Designing a minibinder against NatE

This site on NatE, the N-terminal methionine N(alpha)-acetyltransferase of Dimorphilus gyrociliatus, mixes oily and aromatic side chains with charged ones. A binder must cover the oily surface without stranding polar groups away from water. All structures and outcomes here are computed predictions, not measurements.

Target: MNALAKRLFTIKRVGSLPNYKEFLAKKGSVKRTMPVIDGFNFRMLKGEEDIPRVAHLLTEGFKSEITYVIGKNNLECMKNFWIKTLNYDTTTRDNFLLAEVDNEVKGFIKIQDFEGKEKHLPLSEVFKIFPFFGVLKFLIALWQVDKTSVRSEIPEKYIEYISVDSKARGKKIARNVLEYFEYIAEQRGAQKVALTVYSNNKPAINLYLRAGYTTTYEISGPKCLNAGHEEVLAHHY

Starting binder, 79 residues: MYDLIEAAIIKFEVFKKYGMSLKEWAKMFIDLLAFFGGEPIDIDVDDFTDEELEEQYEEVKDVVEELIELEKEQQKEKN

Co-folded model of the target and the binder:
């Protein structure tokens, strides 16, 4: 497995990364504060009442990826999967950082679980949600994500998902929820934050560049598994 | 879990080589997942028609076949 994965994906380091020893030696005592922005309420996912809205945002925000992974006719299956998963795993709800405007969640960031605390639906339940071979393709996609992960020696938090209501564009939802994430990440001991974005998503890349992120890695893979070239962007504190 | 995915890809090559029916492969796939996952999977493959499985397989066929071919190329380089 490891030899196959290493031959299938290329992860190329780009730009300068701080030496871990030198980074820690030079780290100052700069502390972020909880963002206070007029009209915004920032909070974590609390209960079942949040789940349908978060599942909707996940499905809409990743429509192209979902279509690629399990087929265009399975968007409702994927929404149902998110609803069941979020109800099933209550232990990592504090990794869902929500931005509310006008008493409605307009965007969120999900922090990736590097500690392995997330609980996953039993496969019996997954087969009840998806077409039979849709599950195979879903498992291959999870394998791809695992094999393209880049771990850091510097304590980090990683954006697994970020989604903004398409009807709320121009209201700085993405920038503001990113600021909330960066505060929470620092409170949890992160010294850098990172995410992966498609190379052709220039609006997203520009948003992160303006927020102080830089490209650290480029990822490419087989045409059948990686429909595009991806970049890892990181912001070192 | 990800060892399960490698095993599933290898077992799909067996399907291609030996003329195994898609339904037979699907039963082996469930057995493989249950074995490595450590719990039974409550799915009866016989509840699916051959047409349902074939239609679904066409959506994953290119991915599976490309992975099998890449695995074969890797084995040649080792020899």
């Amino acid at each position: 497995m490891n030899a196959l994965a290493k031959r299938l994906f290329t992860i190329k380091r780009v730009g300068s990364l701080p030496n871990y020893k030198e980074f820690l030696a030079k780290k100052g005592s700069v502390k972020r504060t909880m963002p206070v922005i007029d009209g915004f309420n920032f909070r974590m996912l609390k209960g079942e009442e949040d789940i349908p809205r978060v599942a909707h945002l996940l499905t809409e925000g990743f429509k192209s990826e979902i279509t690629y992974v399990i087929g265009k006719n399975n968007l409702e299956c994927m929404k149902n999967f998110w609803i069941k998963t979020l109800n099933y795993d209550t232990t990592t709800r504090d990794n869902f950082l929500l931005a509310e405007v006008d008493n409605e969640v307009k965007g969120f960031i999900k922090i990736q679980d590097f500690e392995g605390k997330e609980k996953h639906l039993p496969l019996s339940e997954v087969f009840k949600i998806f077409p039979f071979f849709g599950v195979l393709k879903f498992l291959i996609a999870l394998w791809q994500v695992d094999k393209t992960s880049v771990r850091s020696e510097i304590p980090e938090k990683y954006i697994e998902y970020i989604s903004v209501d398409s009807k709320a564009r121009g209201k700085k939802i993405a920038r503001n929820v990113l600021e909330y994430f960066e505060y929470i990440a620092e409170q949890r001991g992160a010294q850098k934050v990172a995410l992966t974005v498609y190379s052709n998503n220039k609006p997203a890349i520009n948003l992160y560049l303006r927020a102080g992120y830089t490209t650290t890695y480029e990822i490419s893979g087989p045409k059948c598994l990686n429909a595009g070239h991806e970049e890892v962007l990181a912001h070192h504190y | 879990m990800y060892d399960l995915i490698e095993a599933a890809i290898i077992k799909f090559e067996v399907f291609k080589k030996y003329g195994m029916s898609l339904k037979e492969w699907a039963k082996m796939f469930i057995d493989l997942l249950a074995f490595f996952g450590g719990e039974p999977i409550d799915i009866d493959v016989d509840d699916f028609t051959d047409e349902e499985l074939e239609e679904q397989y066409e959506e994953v066929k290119d991915v599976v076949e490309e992975l099998i071919e890449l695995e074969k190329e890797q084995q040649k380089e080792k020899n």

Each trial makes swaps in the parent, the best binder so far.

1. Q: If built, would Y2->S/I30->L/Q74->W outbind the parent? A: Probably not; they are predicted to be even, so the parent stays. S2 trades target L142 and D146 for a hydrogen bond to K147. L30 preserves packing against target F127 and F132, while W74 keeps only target R7.

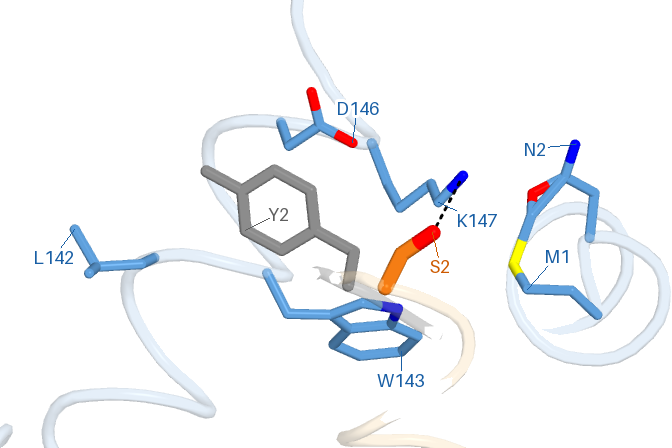
Y2->S near target L142, W143, D146 and K147, with the old side chain gray, the new one orange and target residues blue. These views use one predicted model apiece and draw its polar contacts as dashes; the text goes by what most predictions agree on, which may be fewer bonds.

2. Q: Would A8->L/L22->E/Q74->D hurt the binder's grip? A: Yes, predicted binding weakens greatly. No reliable pose emerges, so contacts cannot explain it. One possible cost is placing a charge where binder L22 covers target F133.

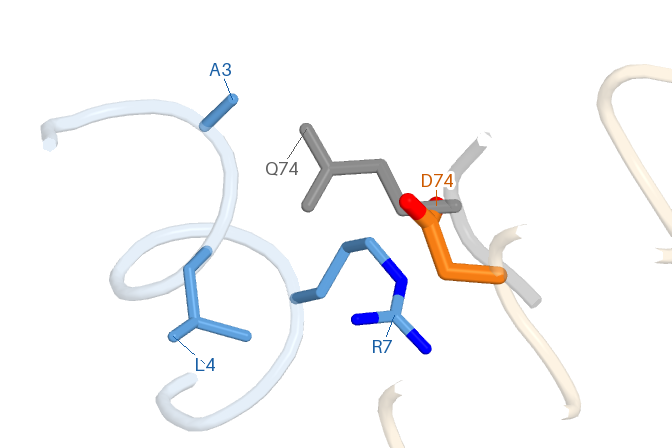
Q74->D near target A3, L4 and R7.

3. Q: Is E39->R/I43->S/V60->Q/E71->L a stronger or weaker binder than the parent? A: Far weaker, as modelled, and its placement is uncertain. The parent's I43 touches target F127, and its V60 touches F133 and K137; polar replacements may suit those rings poorly.

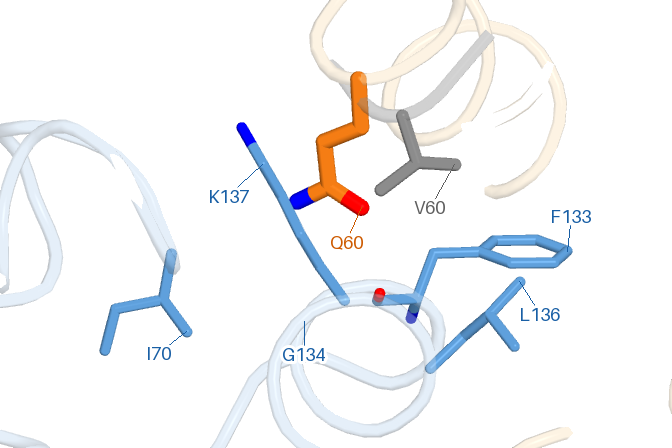
V60->Q overlaid on the parent's pose, near target F133 and K137.

4. Q: If only improvements are worth making, does Y2->S/E6->L/F29->M qualify? A: It does not; predicted binding drops. S2 keeps only target W143, while L6 reaches target I140 and W143. In helix 2, M29 loses target F132 and only grazes L136, suggesting that a flexible chain replaces the ring poorly.

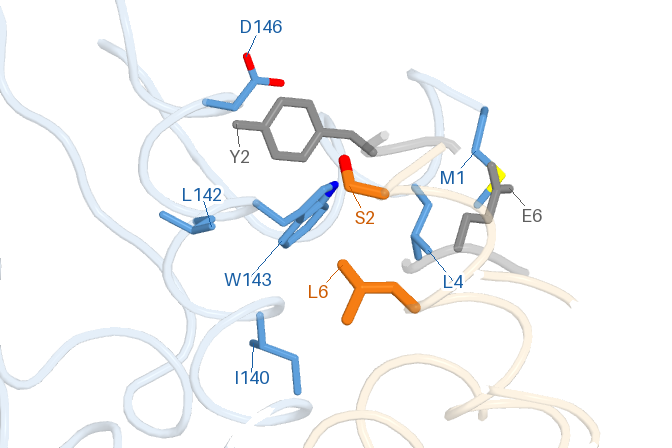
Y2->S/E6->L near target I140, L142 and W143.

5. Q: Should we expect I5->L/Q56->K/L67->Q to improve the binder? A: No, expect a steep decline, with no dependable pose. In the parent's helix 3, Q56 hydrogen-bonds to the backbone of target F132 and F133, and L67 meets target L8, I140 and L225. Added charge or polarity may be costly there.

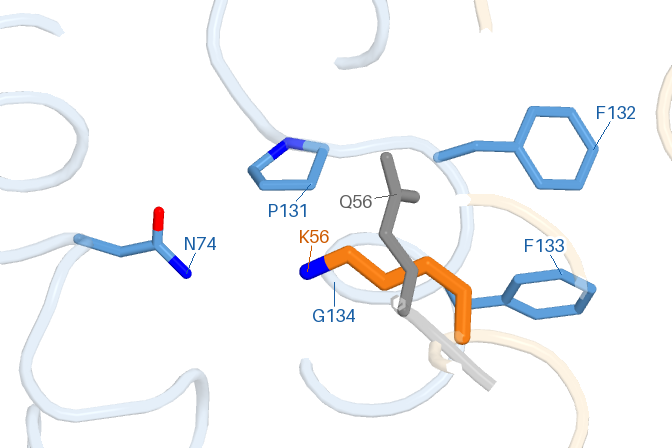
Q56->K overlaid on the parent's pose, near target P131, F132 and F133.

6. Q: Does Q56->W/V60->Y/Q74->Y enhance binding? A: No, it sharply reduces predicted binding, and the binder cannot be placed reliably. The parent's Q56 and V60 both lie against target F133, so two large rings may crowd that spot.

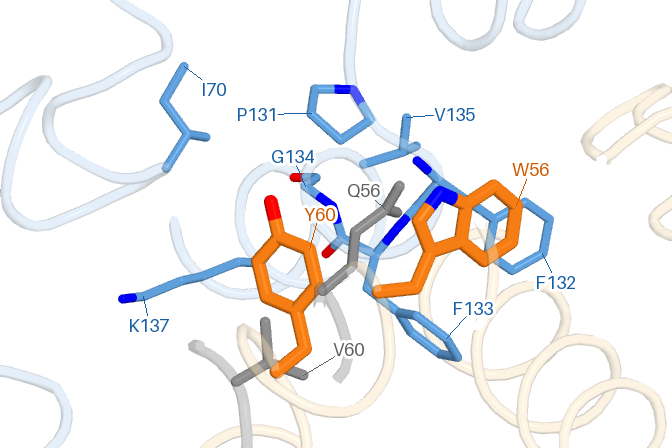
Q56->W/V60->Y overlaid on the parent's pose, near target P131, F133 and K137.

7. Q: Would E6->A/F29->L/I43->L/E66->G beat the parent? A: Probably not; it is predicted to fall short. The binder shifts, with A6 reaching target W143 and L43 adding target F132. However, L29 loses that same F132, and G66 leaves target C224. Glycine may also loosen helix 3.

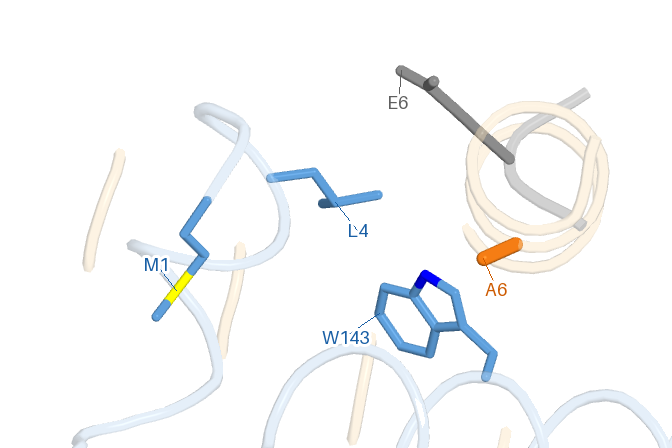
E6->A near target M1, L4 and W143.

8. Q: Would I5->M/L33->I/L70->M/Q74->Y loosen the binder's hold? A: Yes, weaker binding is expected. M5 adds target I140, and binder positions 33 and 70 keep their partners. Y74 loses the hydrogen bond to target L4's backbone, but so does W74 in trial 1, without net harm. Other losses may matter more, including binder E77's salt bridge to target R7, although binder E71 forms one instead.

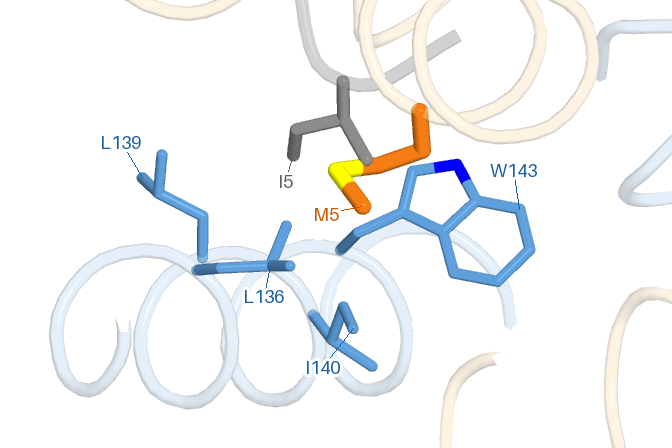
I5->M near target L139, I140 and W143.

9. Q: Does E6->K/F48->L/Q74->A bind more strongly or more weakly? A: More weakly, by prediction. K6 has no steady partner, A74 only brushes target R7, and L48 still meets target F132. Binder Y2 also loses target L142 and D146, so thinner packing may be responsible.

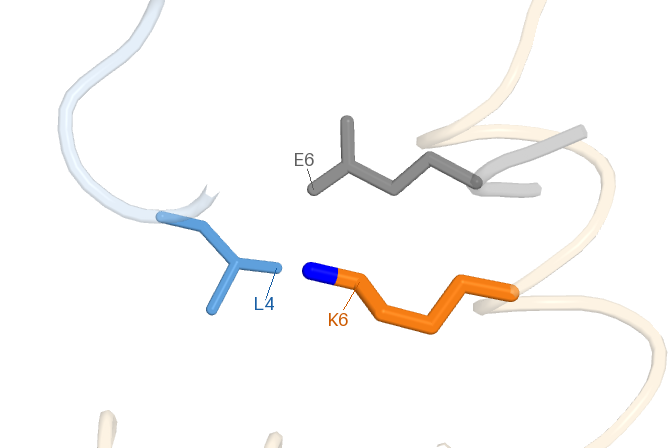
E6->K near target L4, with the parent overlaid on the new pose.

10. Q: On a budget reserved for better binders, does Y2->N/I43->V/Q56->S qualify? A: It does; predicted binding rises, and this becomes the parent. Binder N2 hydrogen-bonds to target N2 and W143, and loop residue V43 touches target S124 as well as F127. S56 keeps the hydrogen bond to target F133's backbone but loses that to F132. Smaller side chains may let helix 2 settle, since its A26 gains target F133 and its F29 gains F127, but no swap earns the credit alone.

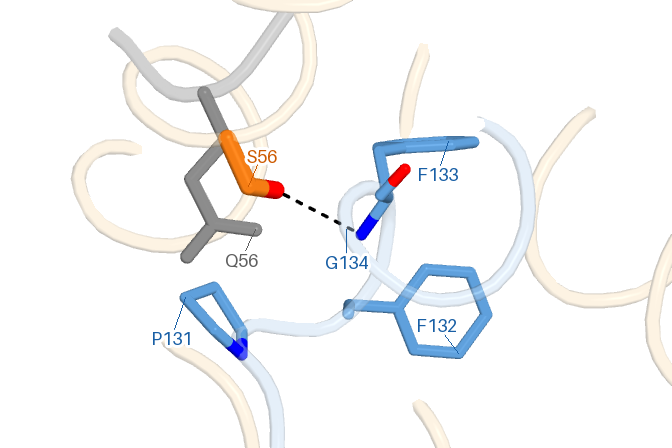
Q56->S near target P131, F132, F133 and G134.

11. Q: If we introduce F29->E/I30->V/V60->E, should the binder improve? A: No, expect a large decline, without a trustworthy pose. The parent's F29 lies among target F127, F132 and L136, where burying a carboxylate is probably costly. Any attraction between binder E60 and target K137 fails to rescue the set.

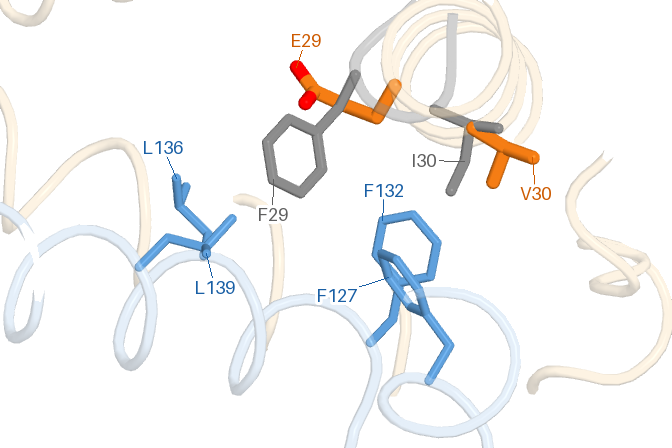
F29->E/I30->V overlaid on the parent's pose, near target F127, F132 and L136.

12. Q: Does V60->F/E66->K/E73->R strengthen binding? A: No, computed binding falls. F60 spreads beyond target K137 onto F133, L136 and I140, but binder F29 loses target F127 and F132. Neither K66 nor R73 finds a steady partner. The added bulk may come at the expense of neighbouring packing.

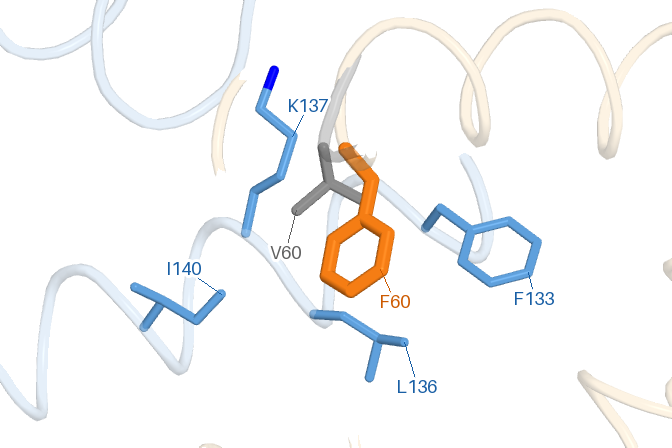
V60->F near target F133, L136, K137 and I140.

13. Q: Once built, would D42->R/E66->M/E73->W outdo the parent? A: Probably not; it falls far short in the prediction. R42 and M66 keep their predecessors' contacts, while W73 reaches target S220, G221 and P222 and hydrogen-bonds to L8's backbone. The binder shifts, its N2 losing target W143 and K147 and its I5 losing L139. The new foothold may displace helix 1.

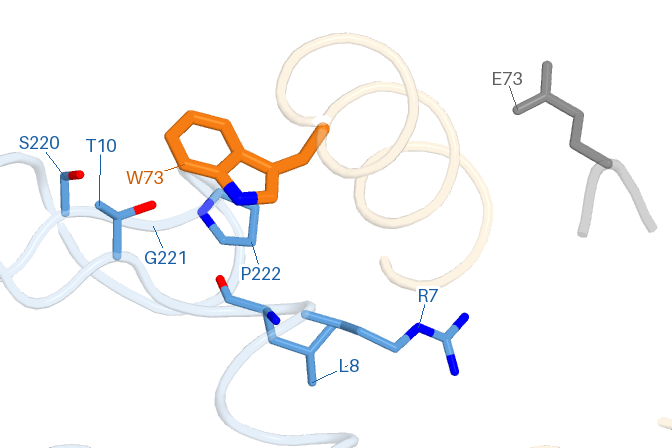
E73->W near target L8, S220, G221 and P222, with the parent overlaid on the new pose.

14. Q: Would D42->T/V43->L/L53->Y hurt the grip? A: Yes, modelled binding weakens. T42 still skims target S124, L43 trades that residue for target F132, and Y53 keeps target F132 and F133. Binder A26 and V45 lose contacts with those rings, perhaps because larger neighbours crowd them.

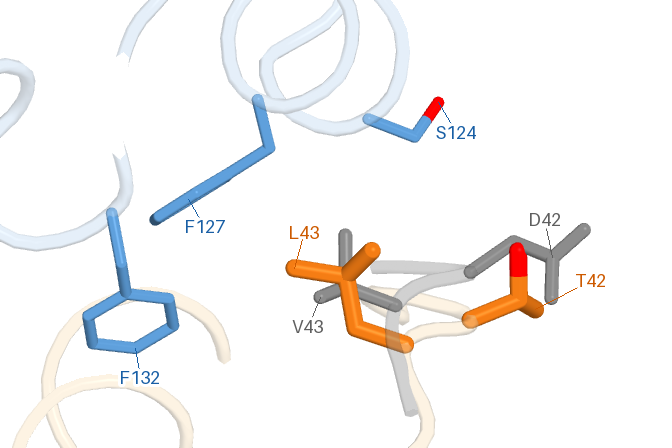
D42->T/V43->L near target S124, F127 and F132.

15. Q: Is G37->S/P40->D/F48->Y/E59->I stronger or weaker than the parent? A: Stronger, as predicted, and it becomes the parent. I59 gives up a hydrogen bond to target N74 and nestles against target I70, P131, G134 and K137, a patch that seems to suit hydrocarbon. Y48 keeps target F132. S37 and D40 make only glancing contact, but may reshape the loop, whose E39 and D42 gain hydrogen bonds to target L123 and S124. The individual contributions remain unresolved.

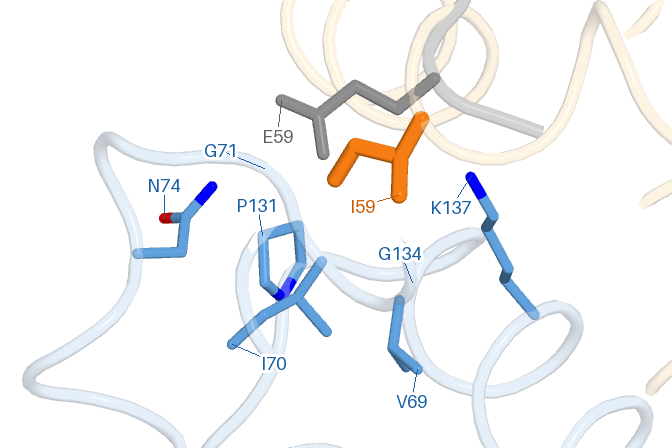
E59->I near target I70, N74, P131, G134 and K137.

16. Q: If only gains in binding count, does L22->W/W25->F/D62->W/E71->W qualify? A: It does not; expected binding goes down. W22 keeps target F133, F25 loses target L136, and W62 and W71 find little or nothing to cover. Binder I5 and L33 also lose target L139 and L123, so the added rings seem not to offset lost packing.

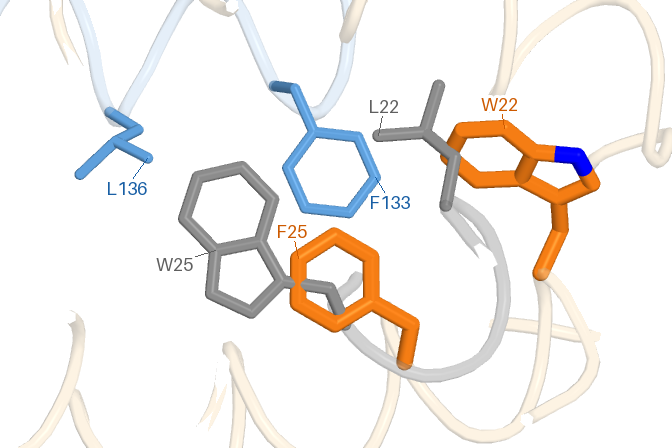
L22->W/W25->F near target F133 and L136.

The best design carries the swaps of trials 10 and 15, Y2->N/G37->S/P40->D/I43->V/F48->Y/Q56->S/E59->I. It has a confidently modelled interface and is predicted to bind far better than the start.

Final binder: MNDLIEAAIIKFEVFKKYGMSLKEWAKMFIDLLAFFSGEDIDVDVDDYTDEELEESYEIVKDVVEELIELEKEQQKEKN

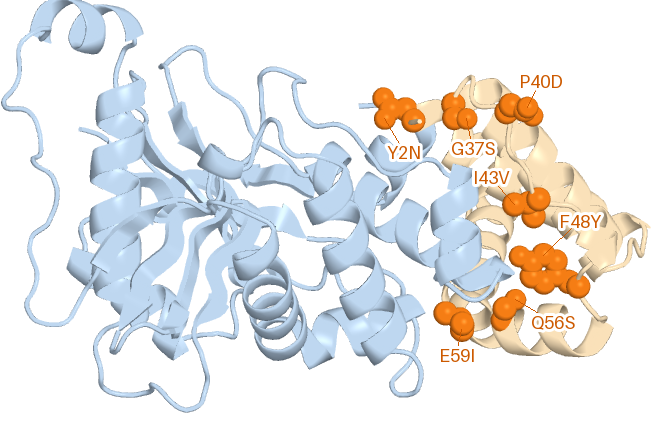
The whole final complex, with the target pale blue, the binder pale orange and side chains that differ from the start as orange spheres.

The predictions favor a hydrophobic face on binder helix 2 (L22, W25, A26, F29, I30 and L33) covering target L123, F127, F132, F133 and L136, with the ring at 29 retained. Binder I5 extends this cover to target L139, I140 and W143. Around that core, they favor compact binder side chains: valine at 43 and 60, serine at 56 for a hydrogen bond to the target backbone, and isoleucine at 59. At the rim, binder N2, E39 and D42 supply hydrogen bonds, and E66 rests against target C224.

They disfavor charge on the oily face, large rings at binder positions 56 and 60, and new contacts gained at the cost of established packing. Because every trial combines swaps, these preferences are inferences from whole sets.